User: The target is a site-specific integrase from Roseburia, with this sequence: MKLPNSYGSVIKLGGKRRKPYAVRISKLVEDDTGKVKRKYTYLAYFSKPEMAYTYLAEYNSGAVVPEHMKYSDSPTFAEMYEKWKKYRKSLKNQISDSTWRNYEIAFHHFSELHDRKFISIRTNDLQQCLNAYNHKSQTTISSMRAVLKAMYQYAKLNEYIDRDFTEGLVYEWTNSTE

The starting minibinder is: SSPPFRLVMRMAEQFLDGKISARWLLRKLQRMNREIDFMPKERAALLMIIRNLEETVAEEDAARGLGPHHQ

Predicted structure:
């Protein structure tokens, strides 16, 4: 079974340091030649390992955001949806009005998240919203997936988030072909 | 923090210092996670340590797969 997205890790930095325990996350990125490299983002530094692992747990639950990401400046989920829509409509290749209607329906399925600050939302929050609709059709779940993927790609591109928390989501539905 | 969780953290520090093996500690902490009723915040931190150790063990296993006498 493939594990979900990296939770991050704690390492001990070398040398004499007041705060040698670093919390970092990693992601794979492509360089100009198409070569895949692992890039680390250092989130915080601590004097004791307990503090570092506690921070990592809180970061992964959404209870804390890194200092370099300004919580008060983050759009809500609903505001991010509107930002993504505006961006998507500015592109040359337009999607159909019927597809937009499907996206609006899917967006409303995330109503429990609409007022949440976008940077605080984690994979488990998204999974709970998806699980609430796993009794619905494949079309319903596929539309929800499409909206989430588009929004999170947009948010990452524009540096509202450091990591795409939709990676590792499980999509389940009730098969209506019977 | 609870006495068993303080023990967990002492061992995690030794691991981060390179003094004990990831595989030994992983097994120890998995057992403690099953057997001890940690407070919710303590268990959350313990699970992060376990995830960190699982990744380290996987990296060690991949490196060992490069040859039977690598080390």
């Amino acid at each position: 079974m493939k594990l979900p997205n990296s939770y991050g890790s704690v390492i001990k930095l070398g040398g004499k340091r007041r705060k040698p325990y670093a919390v970092r996350i990693s992601k794979l990125v492509e360089d100009d030649t198409g070569k895949v490299k692992r890039k680390y983002t250092y989130l915080a530094y601590f004097s004791k390992p307990e503090m570092a692992y506690t921070y990592l747990a809180e970061y992964n639950s959404g209870a804390v955001v890194p200092e370099h990401m300004k919580y008060s400046d983050s759009p809500t989920f609903a505001e991010m949806y509107e930002k993504w829509k505006k961006y998507r409509k500015s592109l040359k290749n337009q999607i159909s009005d019927s597809t937009w209607r499907n996206y609006e329906i899917a967006f409303h399925h995330f109503s429990e998240l609409h007022d949440r600050k976008f940077i605080s939302i984690r994979t488990n929050d998204l999974q709970q919203c998806l699980n609430a609709y796993n009794h619905k059709s494949q079309t319903t779940i596929s539309s929800m997936r499409a909206v989430l993927k588009a929004m999170y790609q947009y948010a990452k591109l524009n540096e509202y988030i450091d990591r795409d928390f939709t990676e590792g989501l499980v999509y389940e539905w009730t098969n209506s072909t019977e | 923090s609870s006495p068993p969780f303080r023990l967990v953290m002492r061992m995690a520090e030794q691991f981060l210092d390179g003094k004990i093996s990831a595989r030994w500690l992983l097994r120890k902490l998995q057992r403690m996670n099953r057997e001890i009723d940690f407070m919710p915040k303590e268990r959350a931190a313990l699970l992060m340590i376990i995830r960190n150790l699982e990744e380290t063990v996987a990296e060690e296993d991949a490196a060992r797969g490069l040859g039977p006498h690598h080390q």

All structures and effects on binding here are computed, not measured, and reflect how a structure prediction model judges the interface.

How does a candidate with the binder substitutions E13D and A44K fare?

Model: Glu13, on the binder's first helix, hydrogen-bonds to target Tyr21 and rests against target Pro49. Ala44, on its third helix, grazes target Ala57. Predicted affinity is far lower with this pair, and no reliable bound arrangement emerges. Aspartate keeps the charge but may be too short to reach Tyr21, though the lysine could also be responsible. The starting design remains the parent sequence.

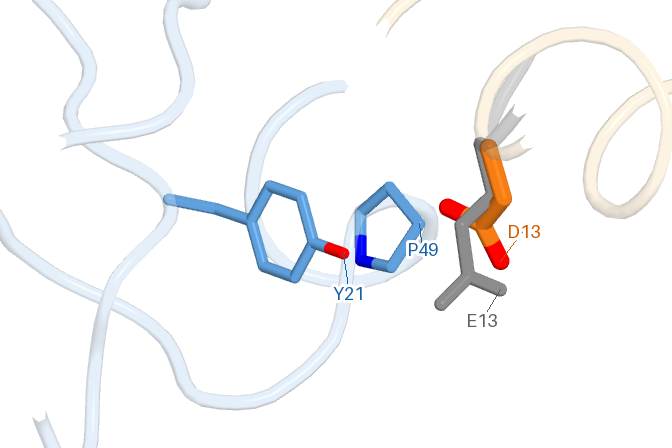
E13D is overlaid on the parent's pose near target Tyr21 and Pro49, with the old side chain gray, the new one orange and target residues blue. Throughout, dashed lines are the polar contacts of just the one model drawn; the text follows the consensus of the predictions, so the two can differ.

User: What about E13W with I49S?

Model: Along with Glu13, this replaces Ile49, which sits on the binder's third helix against target Tyr53. The candidate is predicted to bind much worse, and its placement is uncertain. Tryptophan cannot accept a hydrogen bond as glutamate does, and serine offers an aromatic ring little nonpolar surface, so either could contribute.

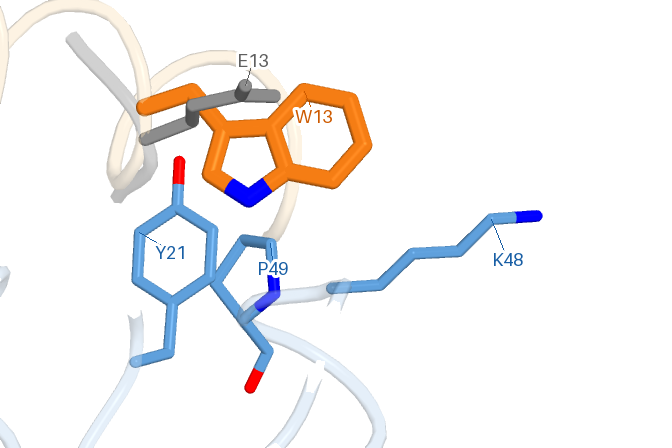
E13W is overlaid on the parent's pose beside target Tyr21, Lys48 and Pro49.

User: And M39S with A44S?

Model: Met39 lies in a binder loop with no consistent target contact, while binder Ala44 only brushes target Ala57. The pair is computed to be unfavorable, leaving the docking unresolved. The contacts do not explain this loss.

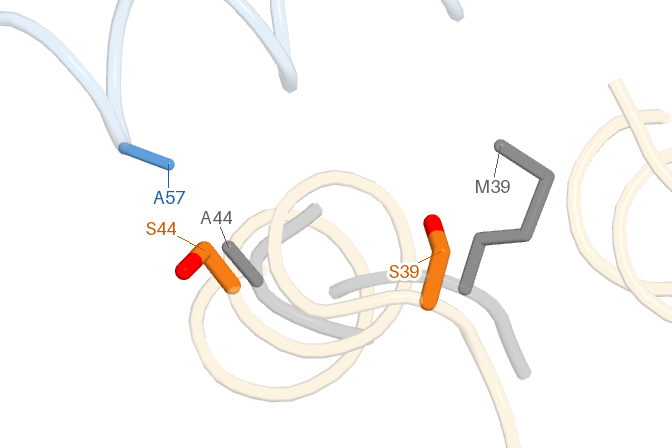
The A44S and M39S candidate is shown with target Ala57.

User: What happens when E13D is paired with M48E?

Model: Binder Glu13 is the partner of target Tyr21, and Met48, on the binder's third helix, lies against target Leu56 and Ala57. These substitutions are predicted to diminish binding, with no dependable pose. Placing a charge on that nonpolar patch is probably costly, but its effect cannot be separated from shortening Glu13.

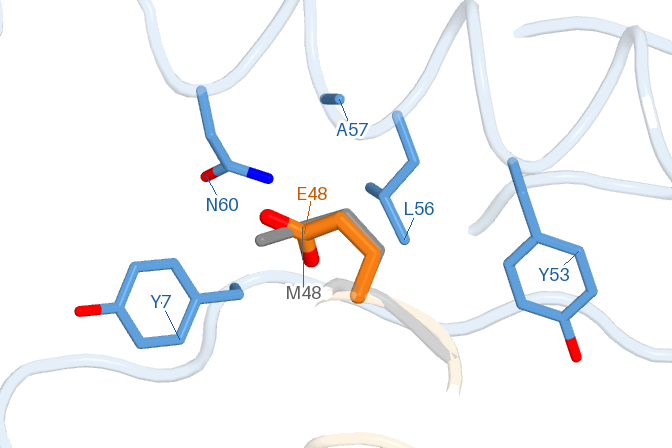
M48E is overlaid on the parent's pose among target Tyr7, Tyr53, Leu56, Ala57 and Asn60.

User: What does E55G do alone?

Model: Glu55, on the binder's third helix, only skims target Gly8 and Ser9. Predicted affinity falls sharply, and the binder has no clear position. Such light contacts hardly account for that. Glycine's flexibility may instead destabilize a helix that carries much of the interface.

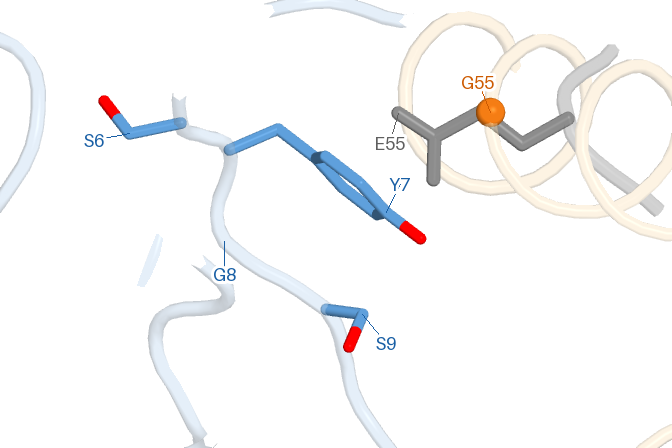
E55G appears beside target Ser6, Tyr7, Gly8 and Ser9.

User: How about R51K?

Model: Arg51, also on the binder's third helix, leans on target Tyr7. With lysine, the candidate is predicted to bind far worse and cannot be placed reliably. Positive charge alone seems insufficient: arginine's flat guanidinium group may suit the tyrosine ring better than lysine's small amine.

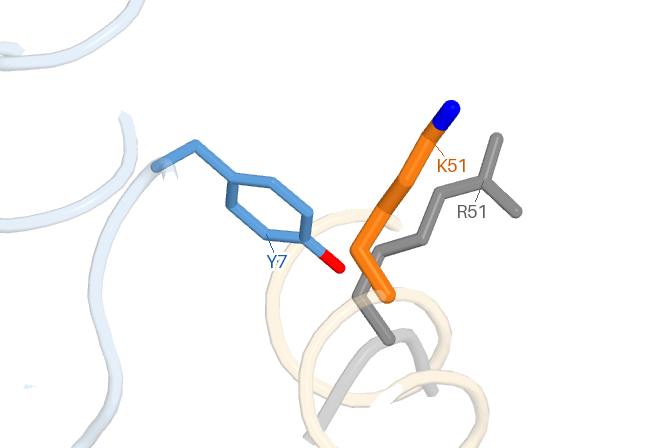
R51K is shown next to target Tyr7.

User: What comes of E13S with L16Y?

Model: Both are on the binder's first helix, where Glu13 meets target Tyr21 and Pro49, and Leu16 nestles among target Val10, Tyr21 and Tyr53. Predicted affinity is lower, and the new contacts are uncertain. Serine may be too short for the hydrogen bond, or tyrosine too large for leucine's space.

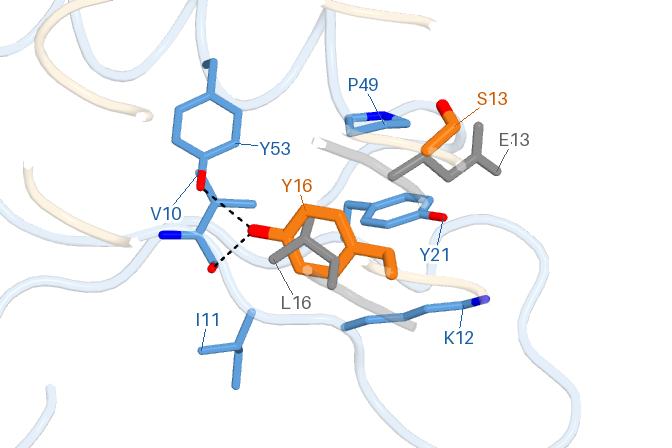
L16Y and E13S are shown with target Val10, Ile11, Lys12, Tyr21, Pro49 and Tyr53.

User: And E13H with A44P?

Model: These replace binder Glu13, bonded to target Tyr21, and binder Ala44, just within reach of target Ala57. The combination is computed to be strongly unfavorable and yields no trustworthy complex. Proline could distort the third helix, and histidine may not reproduce glutamate's bonding geometry.

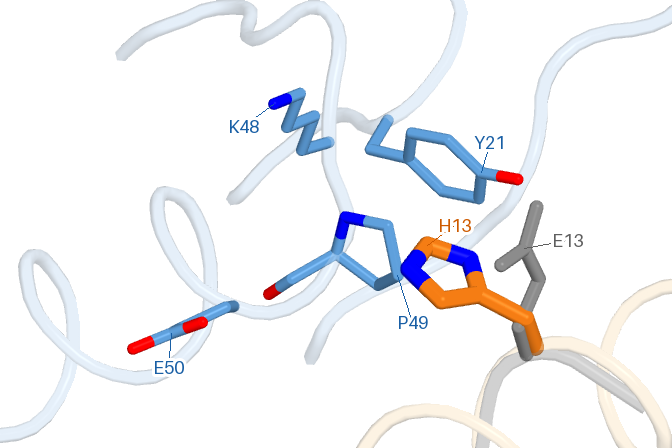
E13H is overlaid on the parent's pose near target Tyr21, Lys48, Pro49 and Glu50.

User: How does F5H with N52T compare?

Model: Phe5, on the binder's first helix, touches target Glu50. Asn52, on the third, sits against target Ser9 and hydrogen-bonds to target Tyr53 and the backbone of target Val10. This candidate is predicted to bind worse, without a well-defined orientation. Threonine lacks the amide that makes those bonds, and histidine is more polar than phenylalanine, so either might be the cause. The starting design is still the parent sequence.

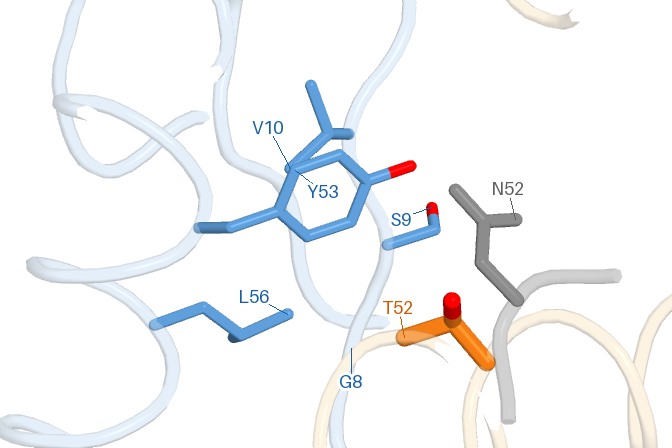
N52T is shown among target Gly8, Ser9, Val10, Tyr53 and Leu56.

User: What about A44S with R51Y?

Model: Binder Ala44 lightly touches target Ala57, and binder Arg51 lies against target Tyr7. Together the substitutions are predicted to boost binding, so this candidate becomes the parent sequence. Ser44 still only grazes Ala57, Tyr51 rests against Tyr7, and binder Met9 gains a contact with target Tyr53.

Packing between two aromatic rings is a plausible reason, consistent with lysine's poor showing at position 51. Serine at 44 also appears in the unfavorable pair with M39S, but neither of the present substitutions is tested alone, so the gain cannot be assigned to either one.

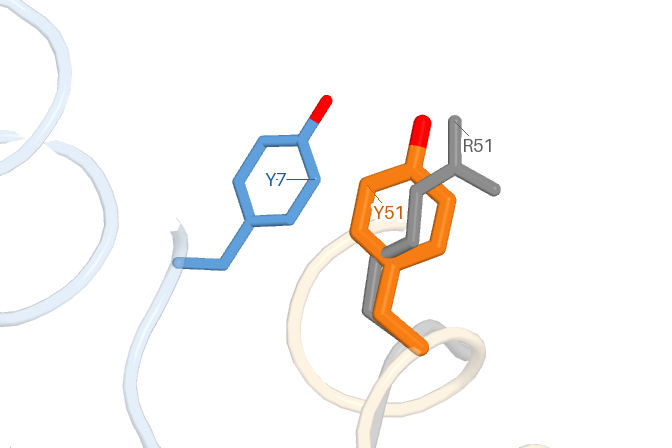
R51Y is shown next to target Tyr7.

User: What do Q14M and I49V do to that parent?

Model: Gln14, on the binder's first helix, makes no lasting contact with the target, while binder Ile49 meets target Tyr53. Predicted affinity is about the same, so neither substitution is carried forward. Met14 likewise finds no regular partner, and Val49 still reaches Tyr53, although binder Met9 loses touch with target Pro49. A slightly smaller branched, nonpolar side chain appears adequate at 49.

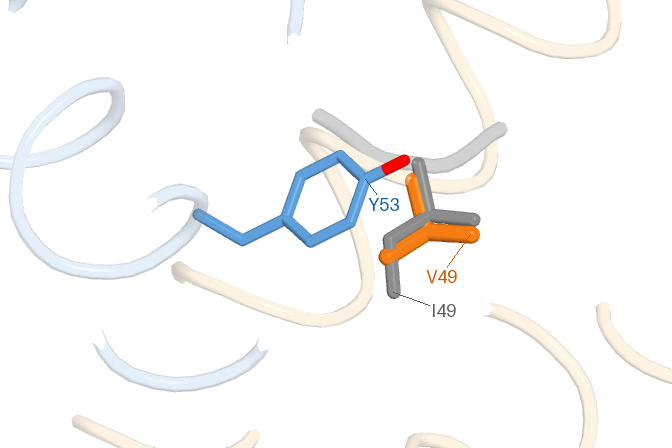
I49V appears beside target Tyr53.

User: And I49W at the same position?

Model: This exchanges the binder isoleucine lying against target Tyr53 for a large aromatic residue. It is computed to be highly unfavorable, and the bound arrangement becomes unclear. Since valine seems tolerated, the likely problem is bulk: tryptophan may keep the third helix from settling against the target.

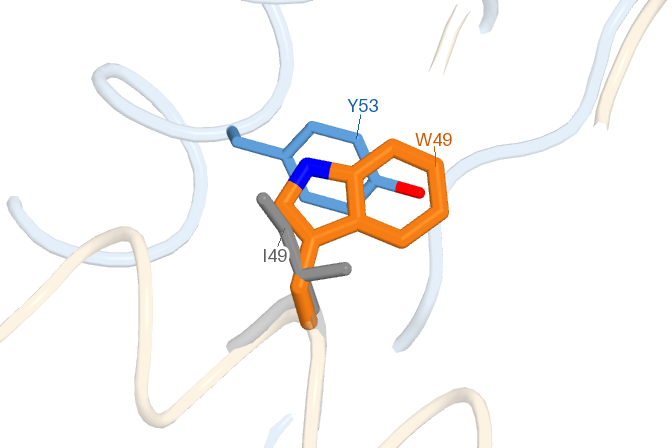
I49W is overlaid on the parent's pose next to target Tyr53.

User: What is the effect of L16E?

Model: Binder Leu16 fills a space lined by target Val10, Tyr21 and Tyr53. Glutamate there is predicted to diminish binding greatly, leaving no contacts that can be trusted. Burying a carboxylate among these largely nonpolar side chains probably strips away its water with little in return.

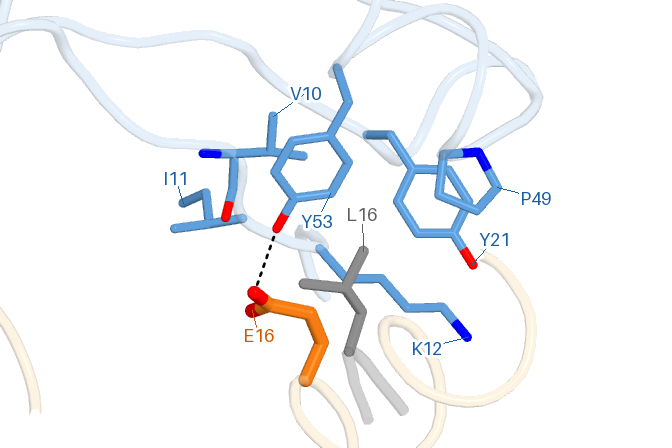
L16E is shown with target Val10, Ile11, Lys12, Tyr21, Pro49 and Tyr53.

User: How does E13W fare alongside Y51F?

Model: Binder Glu13 bonds to target Tyr21 and touches target Pro49, and binder Tyr51 leans on target Tyr7. The candidate is predicted to bind much worse, and where it sits is uncertain. Every candidate that replaces Glu13 ranks below its parent, which casts suspicion on the tryptophan. Each also carries a second substitution, however, and losing the Tyr51 hydroxyl could matter here.

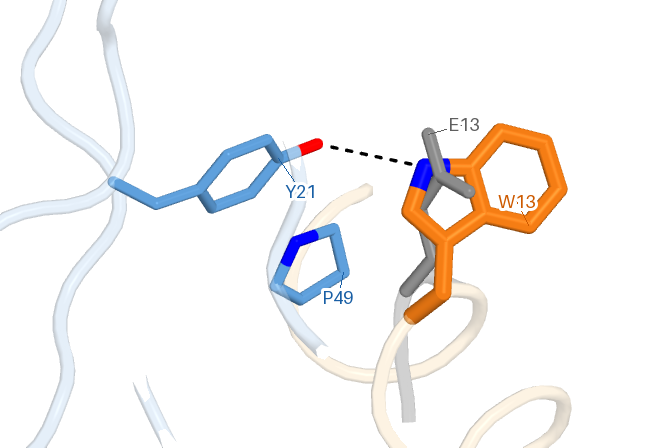
E13W appears near target Tyr21 and Pro49.

User: What about N52Q alone?

Model: In the current parent, binder Asn52 hydrogen-bonds to the backbone of target Gly8 and Val10 and touches target Ser9. Predicted affinity is higher with glutamine, which joins Ser44 and Tyr51 in the parent sequence.

Gln52 keeps the Val10 bond and the Ser9 contact, gives up the Gly8 bond, and both hydrogen-bonds to and rests against target Tyr53. Elsewhere, binder Glu55 and Glu59 form salt bridges with target Arg38, while binder Met9 and Leu16 lose contact with Tyr53. The extra methylene may let the amide link the target's strand and helix, shifting the binder enough to bring those charges together.

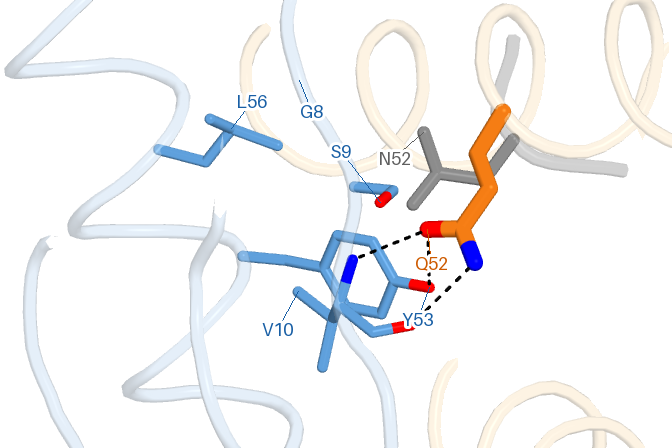
N52Q is shown among target Gly8, Ser9, Val10, Tyr53 and Leu56.

User: What happens with Q52F?

Model: Binder Gln52 lies against target Ser9 and Tyr53, with hydrogen bonds to that tyrosine and the target's Val10 backbone. Phenylalanine makes predicted affinity far lower, and no convincing pose remains. Its ring cannot replace the amide's hydrogen bonds and may also crowd the site.

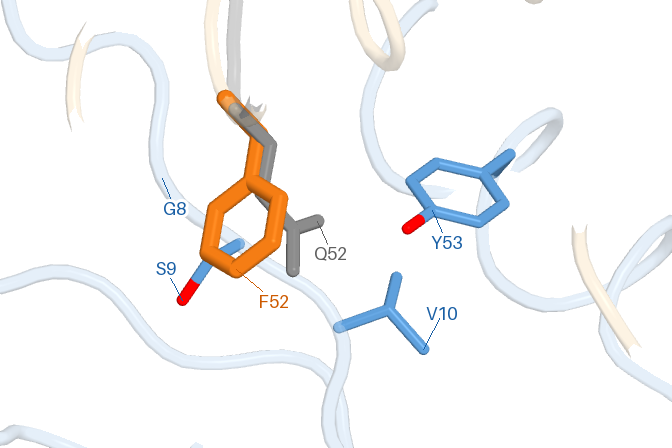
Q52F is overlaid on the parent's pose beside target Gly8, Ser9, Val10 and Tyr53.

User: And M48W?

Model: In this parent, binder Met48 reaches target Tyr7, Leu56 and Ala57. The substitution is computed to be very unfavorable, with the binder's placement left in doubt, so methionine stays. A flexible side chain can probably adapt to this patch in a way that a wide, rigid indole cannot.

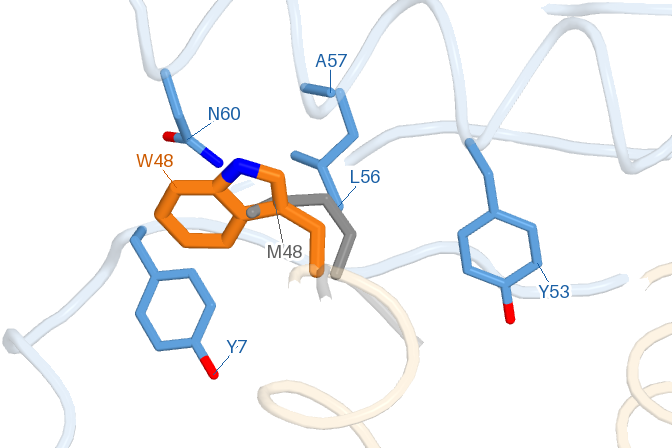
M48W is shown among target Tyr7, Tyr53, Leu56, Ala57 and Asn60.

User: Which candidate ranks highest overall, and what does this target want from a binder?

Model: The candidate carrying A44S, R51Y and N52Q ranks highest. It is predicted to bind far better than the starting design, with a confidently modelled interface. Its sequence is: SSPPFRLVMRMAEQFLDGKISARWLLRKLQRMNREIDFMPKERSALLMIIYQLEETVAEEDAARGLGPHHQ

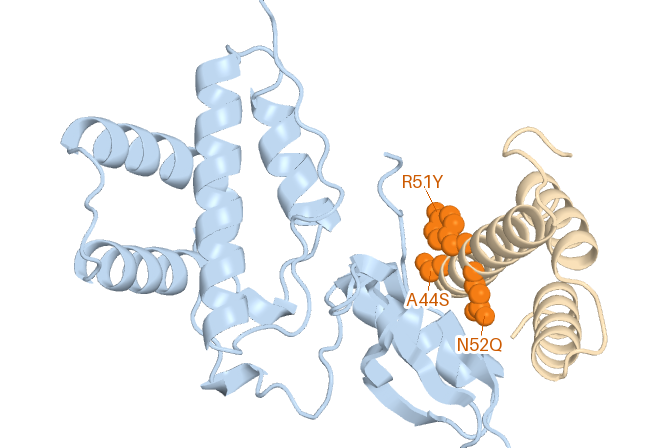
The whole final complex is shown with the target pale blue, the binder pale orange and the side chains changed by A44S, R51Y and N52Q as orange spheres.

The predictions favor an interface built from the binder's first and third helices, with moderately sized nonpolar side chains at its center: Leu16 against target Val10 and Tyr21, Met48 against target Tyr7, Leu56 and Ala57, and Ala45 and Ile49 against target Tyr53. Valine also seems acceptable at 49. Binder position 51 appears to want a flat group, such as tyrosine's ring, facing target Tyr7. Binder Phe5 and Met9 add packing around target Pro49 and Glu50.

Among polar contacts, the predictions favor an amide at binder position 52, preferably glutamine, to bond with the target's Val10 backbone and Tyr53. They also favor keeping binder Glu13 opposite target Tyr21, though that evidence comes only from paired substitutions. Salt bridges complete the modelled interface, from binder Asp17 to target Lys12 and from binder Glu55 and Glu59 to target Arg38.

The single substitutions give the clearest picture of what to avoid in the binder: glutamate at 16, tryptophan at 48 or 49, lysine at 51, phenylalanine at 52 and glycine at 55 are each predicted to diminish binding greatly.